A binder for the head decoration protein from Alphaproteobacteria faced a mixed chemical problem. At this site, helical surface presents greasy side chains among threonines and amides, while nearby loops carry acidic groups. Covering the hydrocarbon can drive association, but any polar group buried along with it needs a partner to replace the water it loses.

Target sequence: MSTMTERARDLEVVLSEANGYRSRDTITIAAGAGDLDAGTVLGQVSSSKEYVPADPDAVDGSEVAAAVLLYRTDASVNSAKAVALVRDAEVKKPVLIFGAGFTTDELKTTAQLQLINIGIIPR

Starting binder, an 87-residue minibinder: DEDEDDEEDEDEEDEEMYYYIKRIYNYFYSQYHKAKKNTKDKKKLKKYRRLYYNIYLILKYFKKPGVNTQELFKLAQYLLKRMKALQ

A model of the two together, with the target as the first chain:
Amino acid sequence: MSTMTERARDLEVVLSEANGYRSRDTITIAAGAGDLDAGTVLGQVSSSKEYVPADPDAVDGSEVAAAVLLYRTDASVNSAKAVALVRDAEVKKPVLIFGAGFTTDELKTTAQLQLINIGIIPR
Amino acid sequence: DEDEDDEEDEDEEDEEMYYYIKRIYNYFYSQYHKAKKNTKDKKKLKKYRRLYYNIYLILKYFKKPGVNTQELFKLAQYLLKRMKALQ
Repeated sequence: MSTMTERARDLEVVLSEANGYRSRDTITIAAGAGDLDAGTVLGQVSSSKEYVPADPDAVDGSEVAAAVLLYRTDASVNSAKAVALVRDAEVKKPVLIFGAGFTTDELKTTAQLQLINIGIIPR
Repeated sequence: DEDEDDEEDEDEEDEEMYYYIKRIYNYFYSQYHKAKKNTKDKKKLKKYRRLYYNIYLILKYFKKPGVNTQELFKLAQYLLKRMKALQ
């Protein structure tokens, strides 16, 4: 009941992006990934091509940051289609949401470098 | 009054950091190659590969305009600690 309405706002993470929304794609968030806030850093599972919160301890491909979620998306039970930044954008660094496995600043910096490699620049 | 000397010293420091990171990269390459031949634990092998990939990203972006070379150097040292702990 005490959940305040000020969870991360949809699109708040976007600082700039390529014209015509070419920075975005529709992706599938895997079933059981949780009720994800906008701004969540995502990794892609190589076998299924589905996205989950990036997990630096994973070994399935999701250990590499590959997208930033733009809208709150609930995949706690069923998989869900979502819109995410996947290229050519700038994002607000303080608004990025890292999963629980990001226990150090160095892990977060590594994930941000991975985002930079695909053209998503945290500021 | 010291700005030109400081700039030359910073360029030399960056070059020294770059070659130090390149030695770490070569070490990670060697450890990954050794693990690829010697381990059947796929999870452990992927951890070696990921460390090697992340140090490669540091080298790739080290000389780009606007990068924080000190932060990348600190990150490379962190990755080295993780590689040693994996063994």

The binder's second helix ran from the target's loop residues V59, E63 and V64 to its helical residues T110, L113, Q114, I116 and N117. The third helix lay against the target's T104, E106 and T109 and reached its D57. All structures and binding outcomes described here were computed, and none was measured. Each variant was made from the best design so far and compared with it.

## Variant 1: S30K

S30, in the binder's first helix, had no lasting contact with the target. With S30K, the modelled complex seemed more tightly bound, and the replacement was carried forward. The lysine found no steady partner either, so the contacts did not explain the gain. Lysine favors helices more than serine does, which may have helped indirectly.

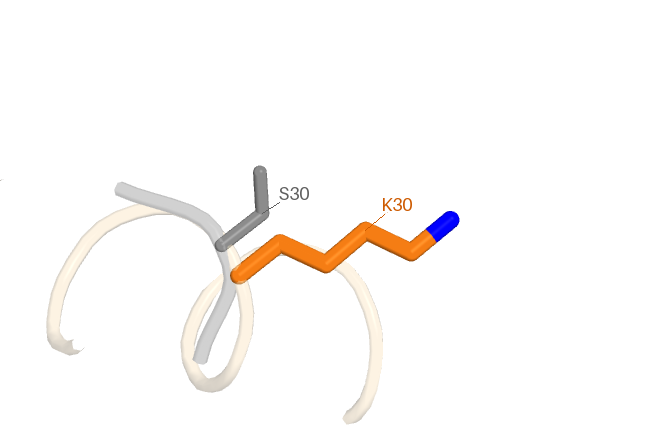
S30K, with no target residue near enough to draw; in the close-ups the old side chain is gray, the new one orange and target residues blue. These views use one predicted model apiece and draw its polar contacts as dashes; the text goes by what most predictions agree on, which may be fewer bonds.

## Variant 2: R82M

The binder's R82, in the third helix, formed a salt bridge with the target's D57. Once R82M was in the sequence, predicted affinity was lower, and arginine stayed. Methionine made no persistent contact, and the binder's E71 also stopped resting against the target's T109. Losing the charge pair probably loosened the third helix's hold.

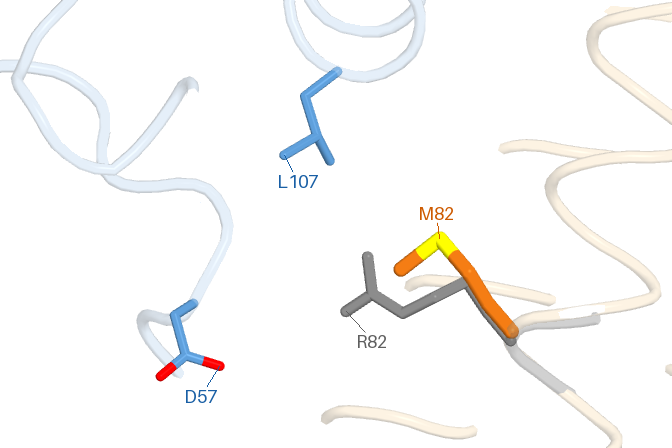
R82M beside the target's D57 and L107.

## Variant 3: K74R

K74 also belonged to the binder's third helix but had no regular partner on the target. For K74R, binding was expected to hold about level, and lysine was retained. Arginine likewise made no lasting contact, so exchanging one positive group for another apparently mattered little here.

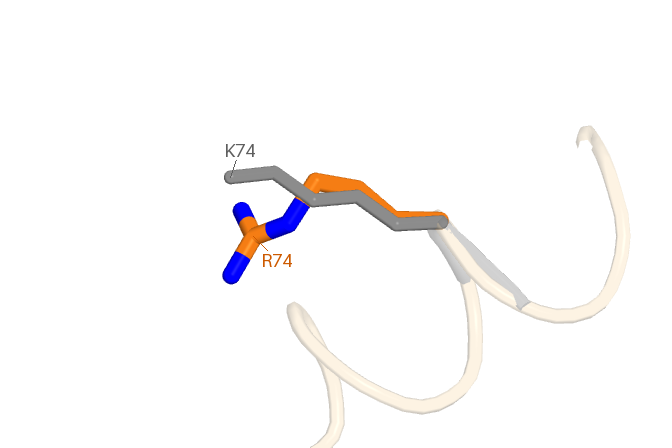
K74R, with no target residue close enough to be drawn.

## Variant 4: K43R

K43, in the binder's second helix, lay against the target's V59. Modelling suggested that with K43R the binder roughly retained its affinity, and the replacement was not adopted. Arginine met the same valine. Both side chains carry their charge on a hydrocarbon stem, which was probably all this contact required.

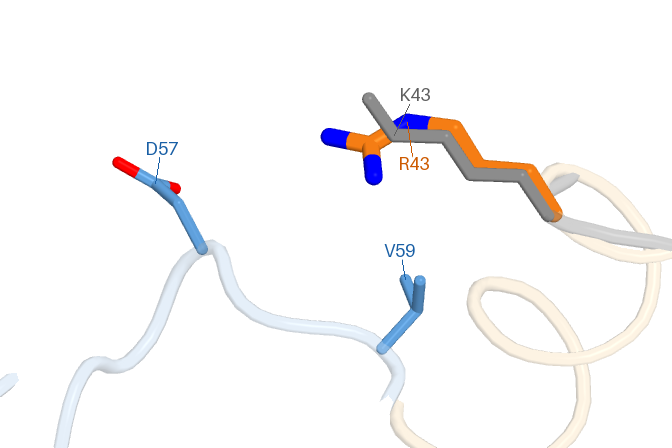
K43R near the target's D57 and V59.

## Variant 5: Y78N

The binder's Y78, in the third helix, rested against the target's E106 and L107. The Y78N variant was predicted to bind far less avidly than the best design so far and was dropped. It could not be placed reliably on the target. A short, polar amide presumably could not cover the surface that the aromatic ring had covered.

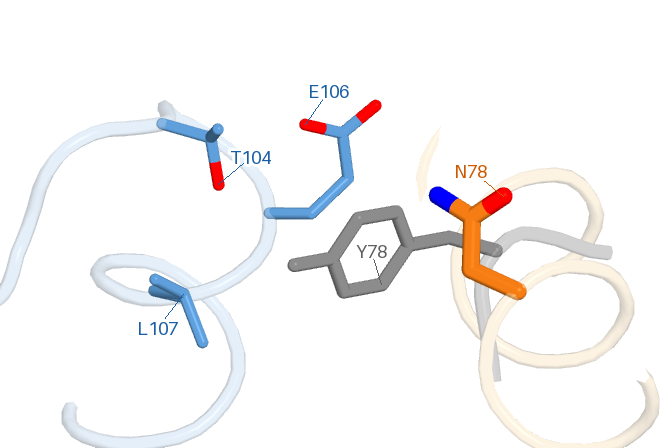
Y78N with the target's T104, E106 and L107.

## Variant 6: L57E

L57, in the binder's second helix, nestled among the target's L113, Q114 and N117. The computed verdict on L57E was a large loss, so leucine remained. No trustworthy arrangement of the complex emerged. Glutamate would have put a charge against a leucine and neutral amides, where it probably could not recoup the cost of shedding water.

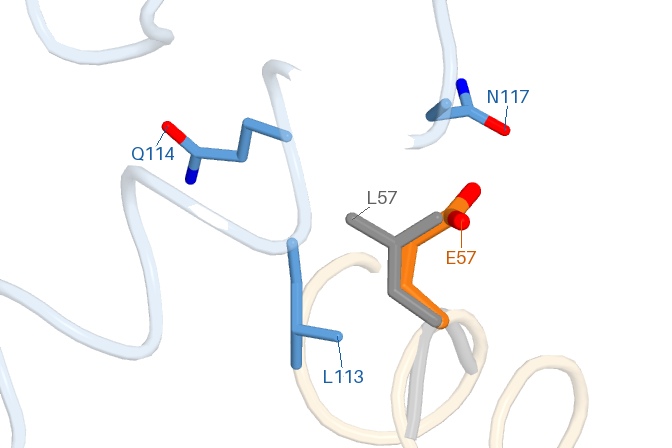
L57E, laid onto the earlier design's pose, with the target's L113, Q114 and N117.

## Variant 7: K60H

The binder's K60, about a helical turn further on, hydrogen-bonded to the target's N117. With K60H, the modelled complex seemed much more loosely bound, and the variant was set aside. Its position on the target was uncertain. Histidine is shorter, stiffer and mostly uncharged, and may have been unable to deliver a donor where lysine did.

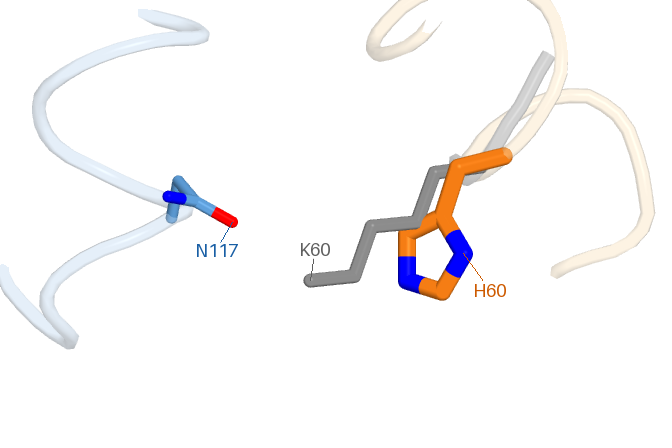
K60H next to the target's N117.

## Variant 8: L57N

This variant returned to the binder's L57 and its seat among the target's L113, Q114 and N117. Once L57N was in place, predicted affinity was far lower, and leucine was again kept. No dependable binding geometry was found. Asparagine is neutral and close to leucine in size, so charge alone could not account for both results at this position. The likelier common cause was the loss of nonpolar surface.

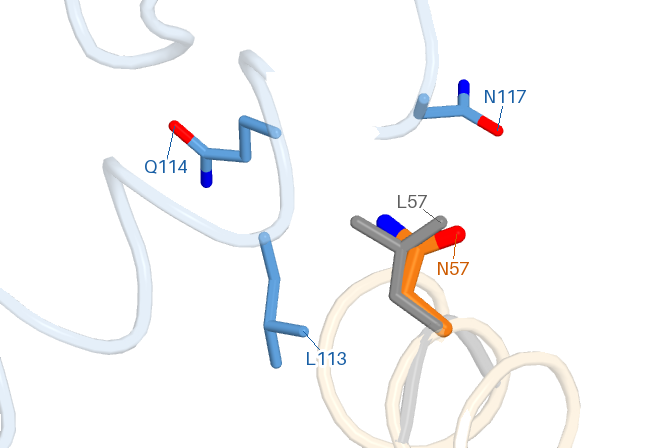
L57N, superimposed on the earlier design's pose, among the target's L113, Q114 and N117.

## Variant 9: N54H

N54, in the binder's second helix, touched the target's T110 and hydrogen-bonded to its Q114. For N54H, binding was expected to fall sharply, and the replacement was discarded. The variant settled into no convincing pose. Histidine can form hydrogen bonds too, but its bulkier ring may not have fitted the spacing that suited the amide.

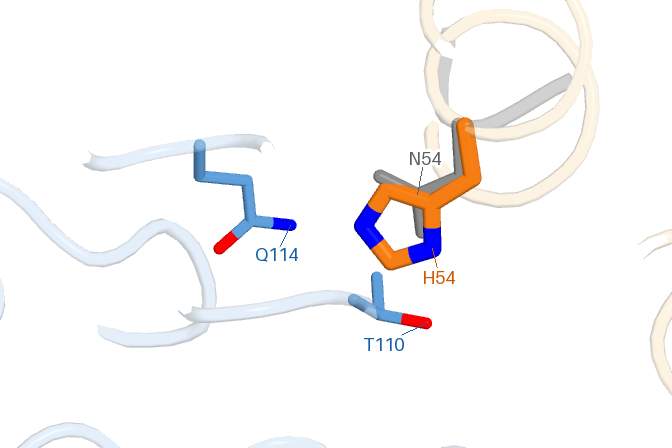
N54H, overlaid on the earlier design's pose, with the target's T110 and Q114.

## Variant 10: Y53L

The binder's neighboring Y53 made a hydrogen bond to the target's N117. Modelling suggested that with Y53L the binder lost affinity, so tyrosine stayed. Leucine kept no steady contact with the target. It lacked both the reach and the hydroxyl of tyrosine, which plausibly left N117 less well partnered.

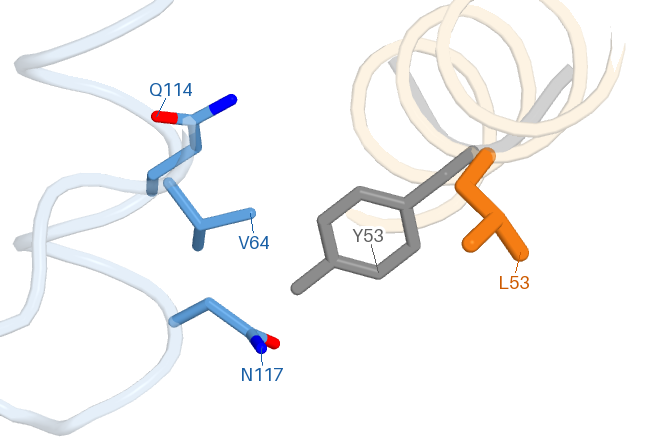
Y53L with the target's V64, Q114 and N117.

## Variant 11: E71D

E71, in the binder's third helix, lay against the target's T109 and hydrogen-bonded to it. The E71D variant was predicted to bind more avidly than the best design so far, and the replacement joined S30K. The shorter aspartate made no lasting contact with the target, so no new interaction explained the gain. Possibly the hydrogen bond had not repaid the cost of holding a flexible, charged side chain at the interface.

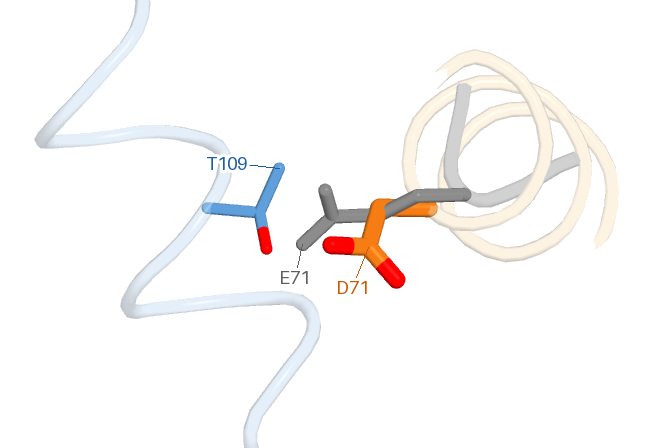
E71D near the target's T109.

## Variant 12: Y78R

The ring of the binder's Y78 still covered the target's E106 and L107. The computed call on Y78R was a heavy loss, and tyrosine was retained. Although arginine might in principle have paired with E106, the variant had no reliable placement. Taken with Y78N, this suggested that the position needed a broad aromatic face, which neither a short amide nor a long cation supplied.

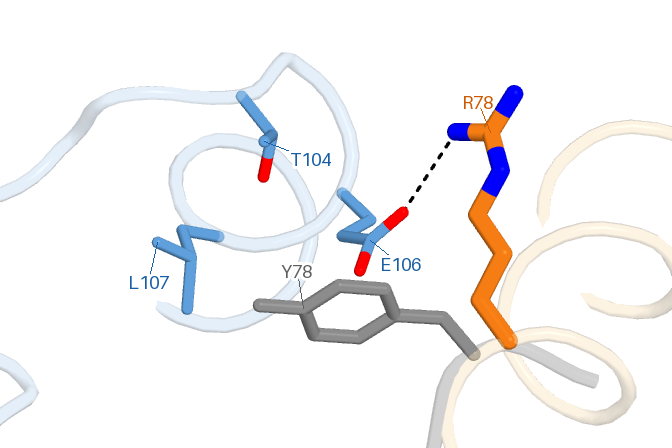
Y78R with the target's T104, E106 and L107.

## Variant 13: V67H

V67, in the loop joining the binder's second and third helices, only grazed the target's L113 and I116. With V67H, the modelled complex seemed far more loosely bound, and valine stayed. Histidine brushed the same residues just as lightly, so the contacts did not account for the drop. A larger, polar ring may have suited this greasy patch poorly or disturbed the loop.

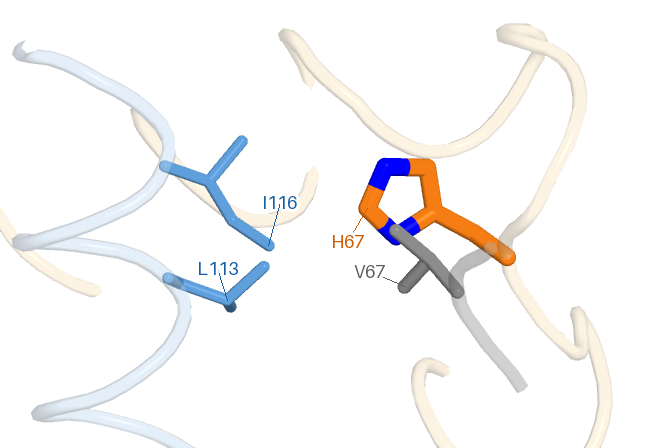
V67H facing the target's L113 and I116.

## Variant 14: L75F

The binder's L75, in the third helix, fitted against the target's E106, T109 and T110. Once L75F was introduced, predicted affinity was much lower, and the variant was dropped. No credible pose was obtained. Since both residues are hydrophobic, shape was the likely issue: a rigid ring may have crowded a space that branched leucine filled comfortably.

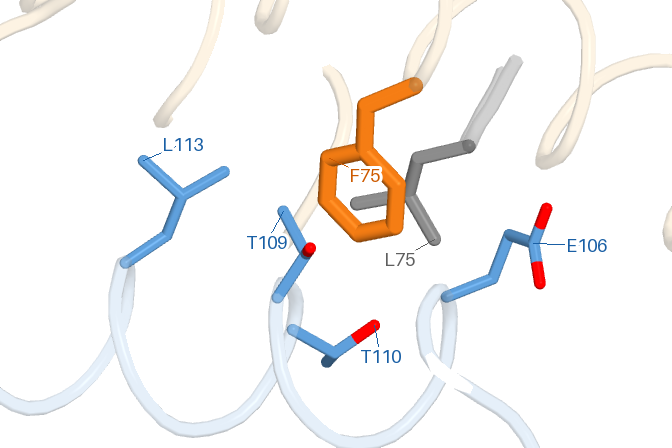
L75F with the target's E106, T109, T110 and L113.

## Variant 15: N54W

The binder's N54 still combined contact with the target's T110 and a hydrogen bond to its Q114. For N54W, binding was expected to fall steeply, so asparagine remained. Tryptophan lay against the target's L107 and T110, but the bond to Q114 was gone. Together with N54H, this pointed to a need for a compact polar group, for which extra contact surface was no substitute.

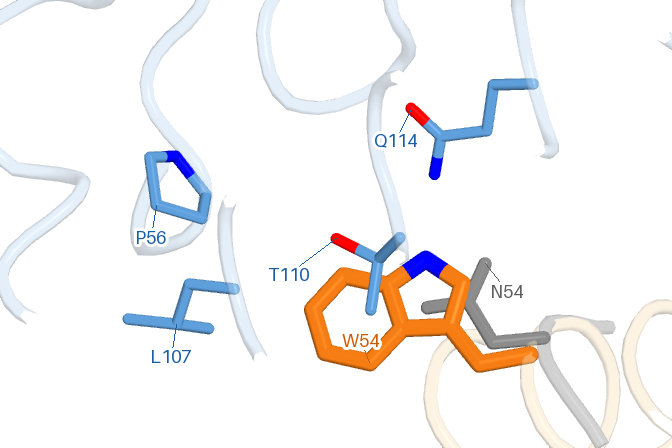
N54W with the target's P56, L107, T110 and Q114.

## Variant 16: Y61F

Y61, in the binder's second helix, lay across the target's L113, I116 and N117 and hydrogen-bonded to N117. Modelling suggested that with Y61F the binder kept about the same affinity, and the replacement was not taken up. Phenylalanine covered the same residues without the hydrogen bond. The ring therefore seemed to do most of the work, perhaps because the binder's Y53 and K60 already offered N117 polar partners.

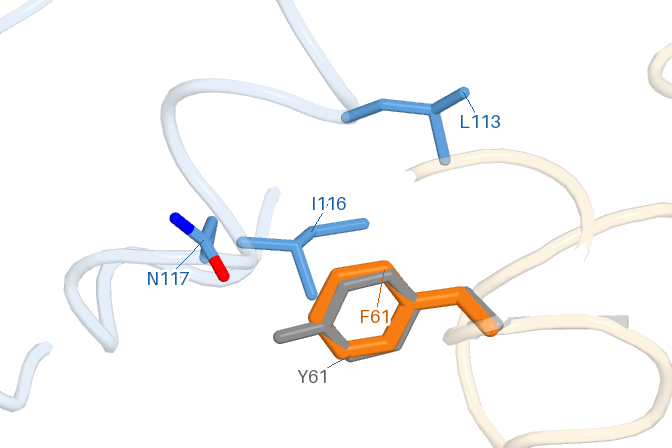
Y61F against the target's L113, I116 and N117.

## Variant 17: I58A

I58, also in the binder's second helix, made only glancing contact with the target's L113. The I58A variant was predicted to bind far more avidly than the best design so far, and the replacement was kept alongside S30K and E71D.

Alanine itself still only skimmed L113, and the new contacts appeared in the binder's loop. There the backbone of G66 hydrogen-bonded to the target's K93, and V67 settled against the target's L113 and I116. Removing the bulky side chain probably gave the loop room to approach.

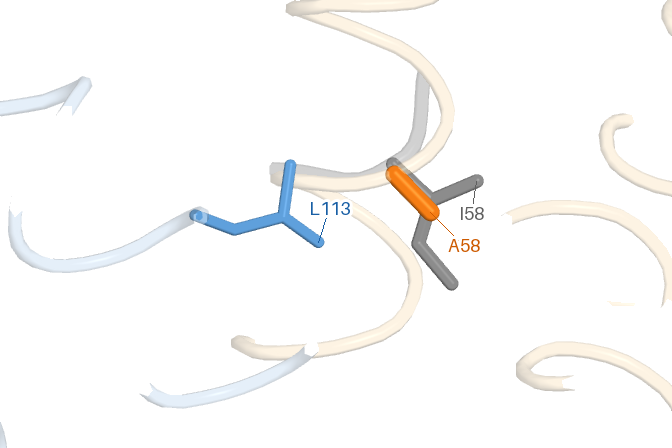
I58A near the target's L113.

## Variant 18: P65M

P65, in that same binder loop, lightly brushed the target's I116, I121 and R123. The computed call on P65M was essentially no change, and proline stayed. Methionine lay against I116 and I121, and the binder's K47 gained contact with the target's V59. However, the binder's G66 lost its bond to K93 and its V67 drew back from I116, so gains and losses apparently cancelled.

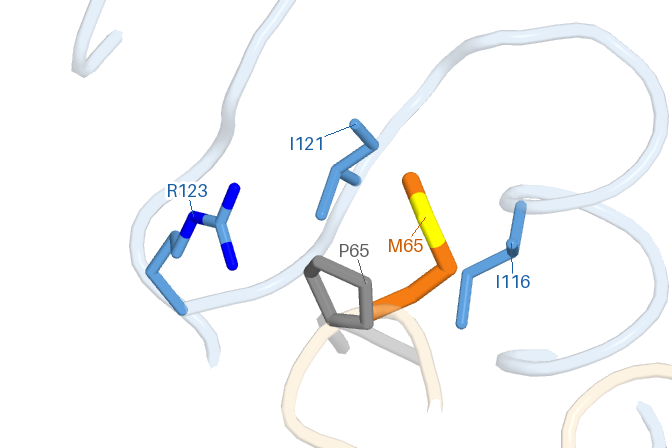
P65M with the target's I116, I121 and R123.

## The resulting design

The best design overall was S30K+E71D+I58A. It was predicted to bind far better than the starting design, through a confidently modelled interface, although none of its new side chains made a firm contact with the target.

Final sequence: DEDEDDEEDEDEEDEEMYYYIKRIYNYFYKQYHKAKKNTKDKKKLKKYRRLYYNIYLALKYFKKPGVNTQDLFKLAQYLLKRMKALQ

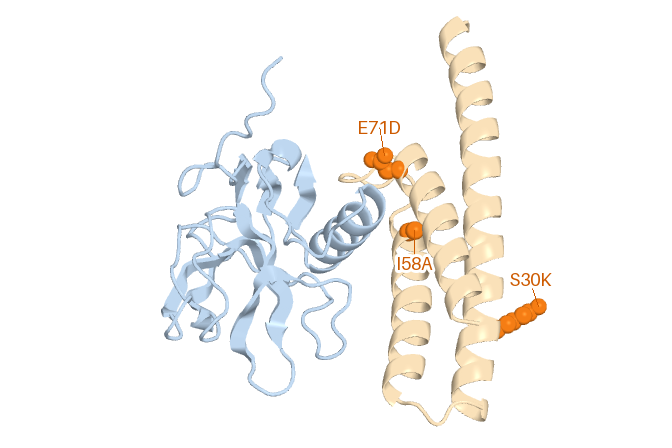
The whole final complex, with the target pale blue, the binder pale orange and the side chains that differ from the start as orange spheres.

The predictions favored a closely fitted nonpolar center over the target's L113 and I116, supplied by the binder's leucine at 57, tyrosine or phenylalanine at 61 and valine at 67. A small residue at 58 appeared to let the loop close in and bring the backbone of G66 to the target's K93. Along the target's E106 to T110, they favored leucine at binder position 75 and tyrosine at 78.

Around this center, the predictions favored polar groups of the appropriate reach: the binder's N54 for the target's Q114, its Y53 and K60 for N117, and its R82 for D57. Lysine and arginine served equally at binder positions 43 and 74, while lysine at 30 and aspartate at 71 helped for reasons the contacts left unclear. They argued against polar residues at 57, histidine at 60 or 67, bulky rings at 54 or 75, and giving up the tyrosines at 53 and 78 or the salt bridge at 82.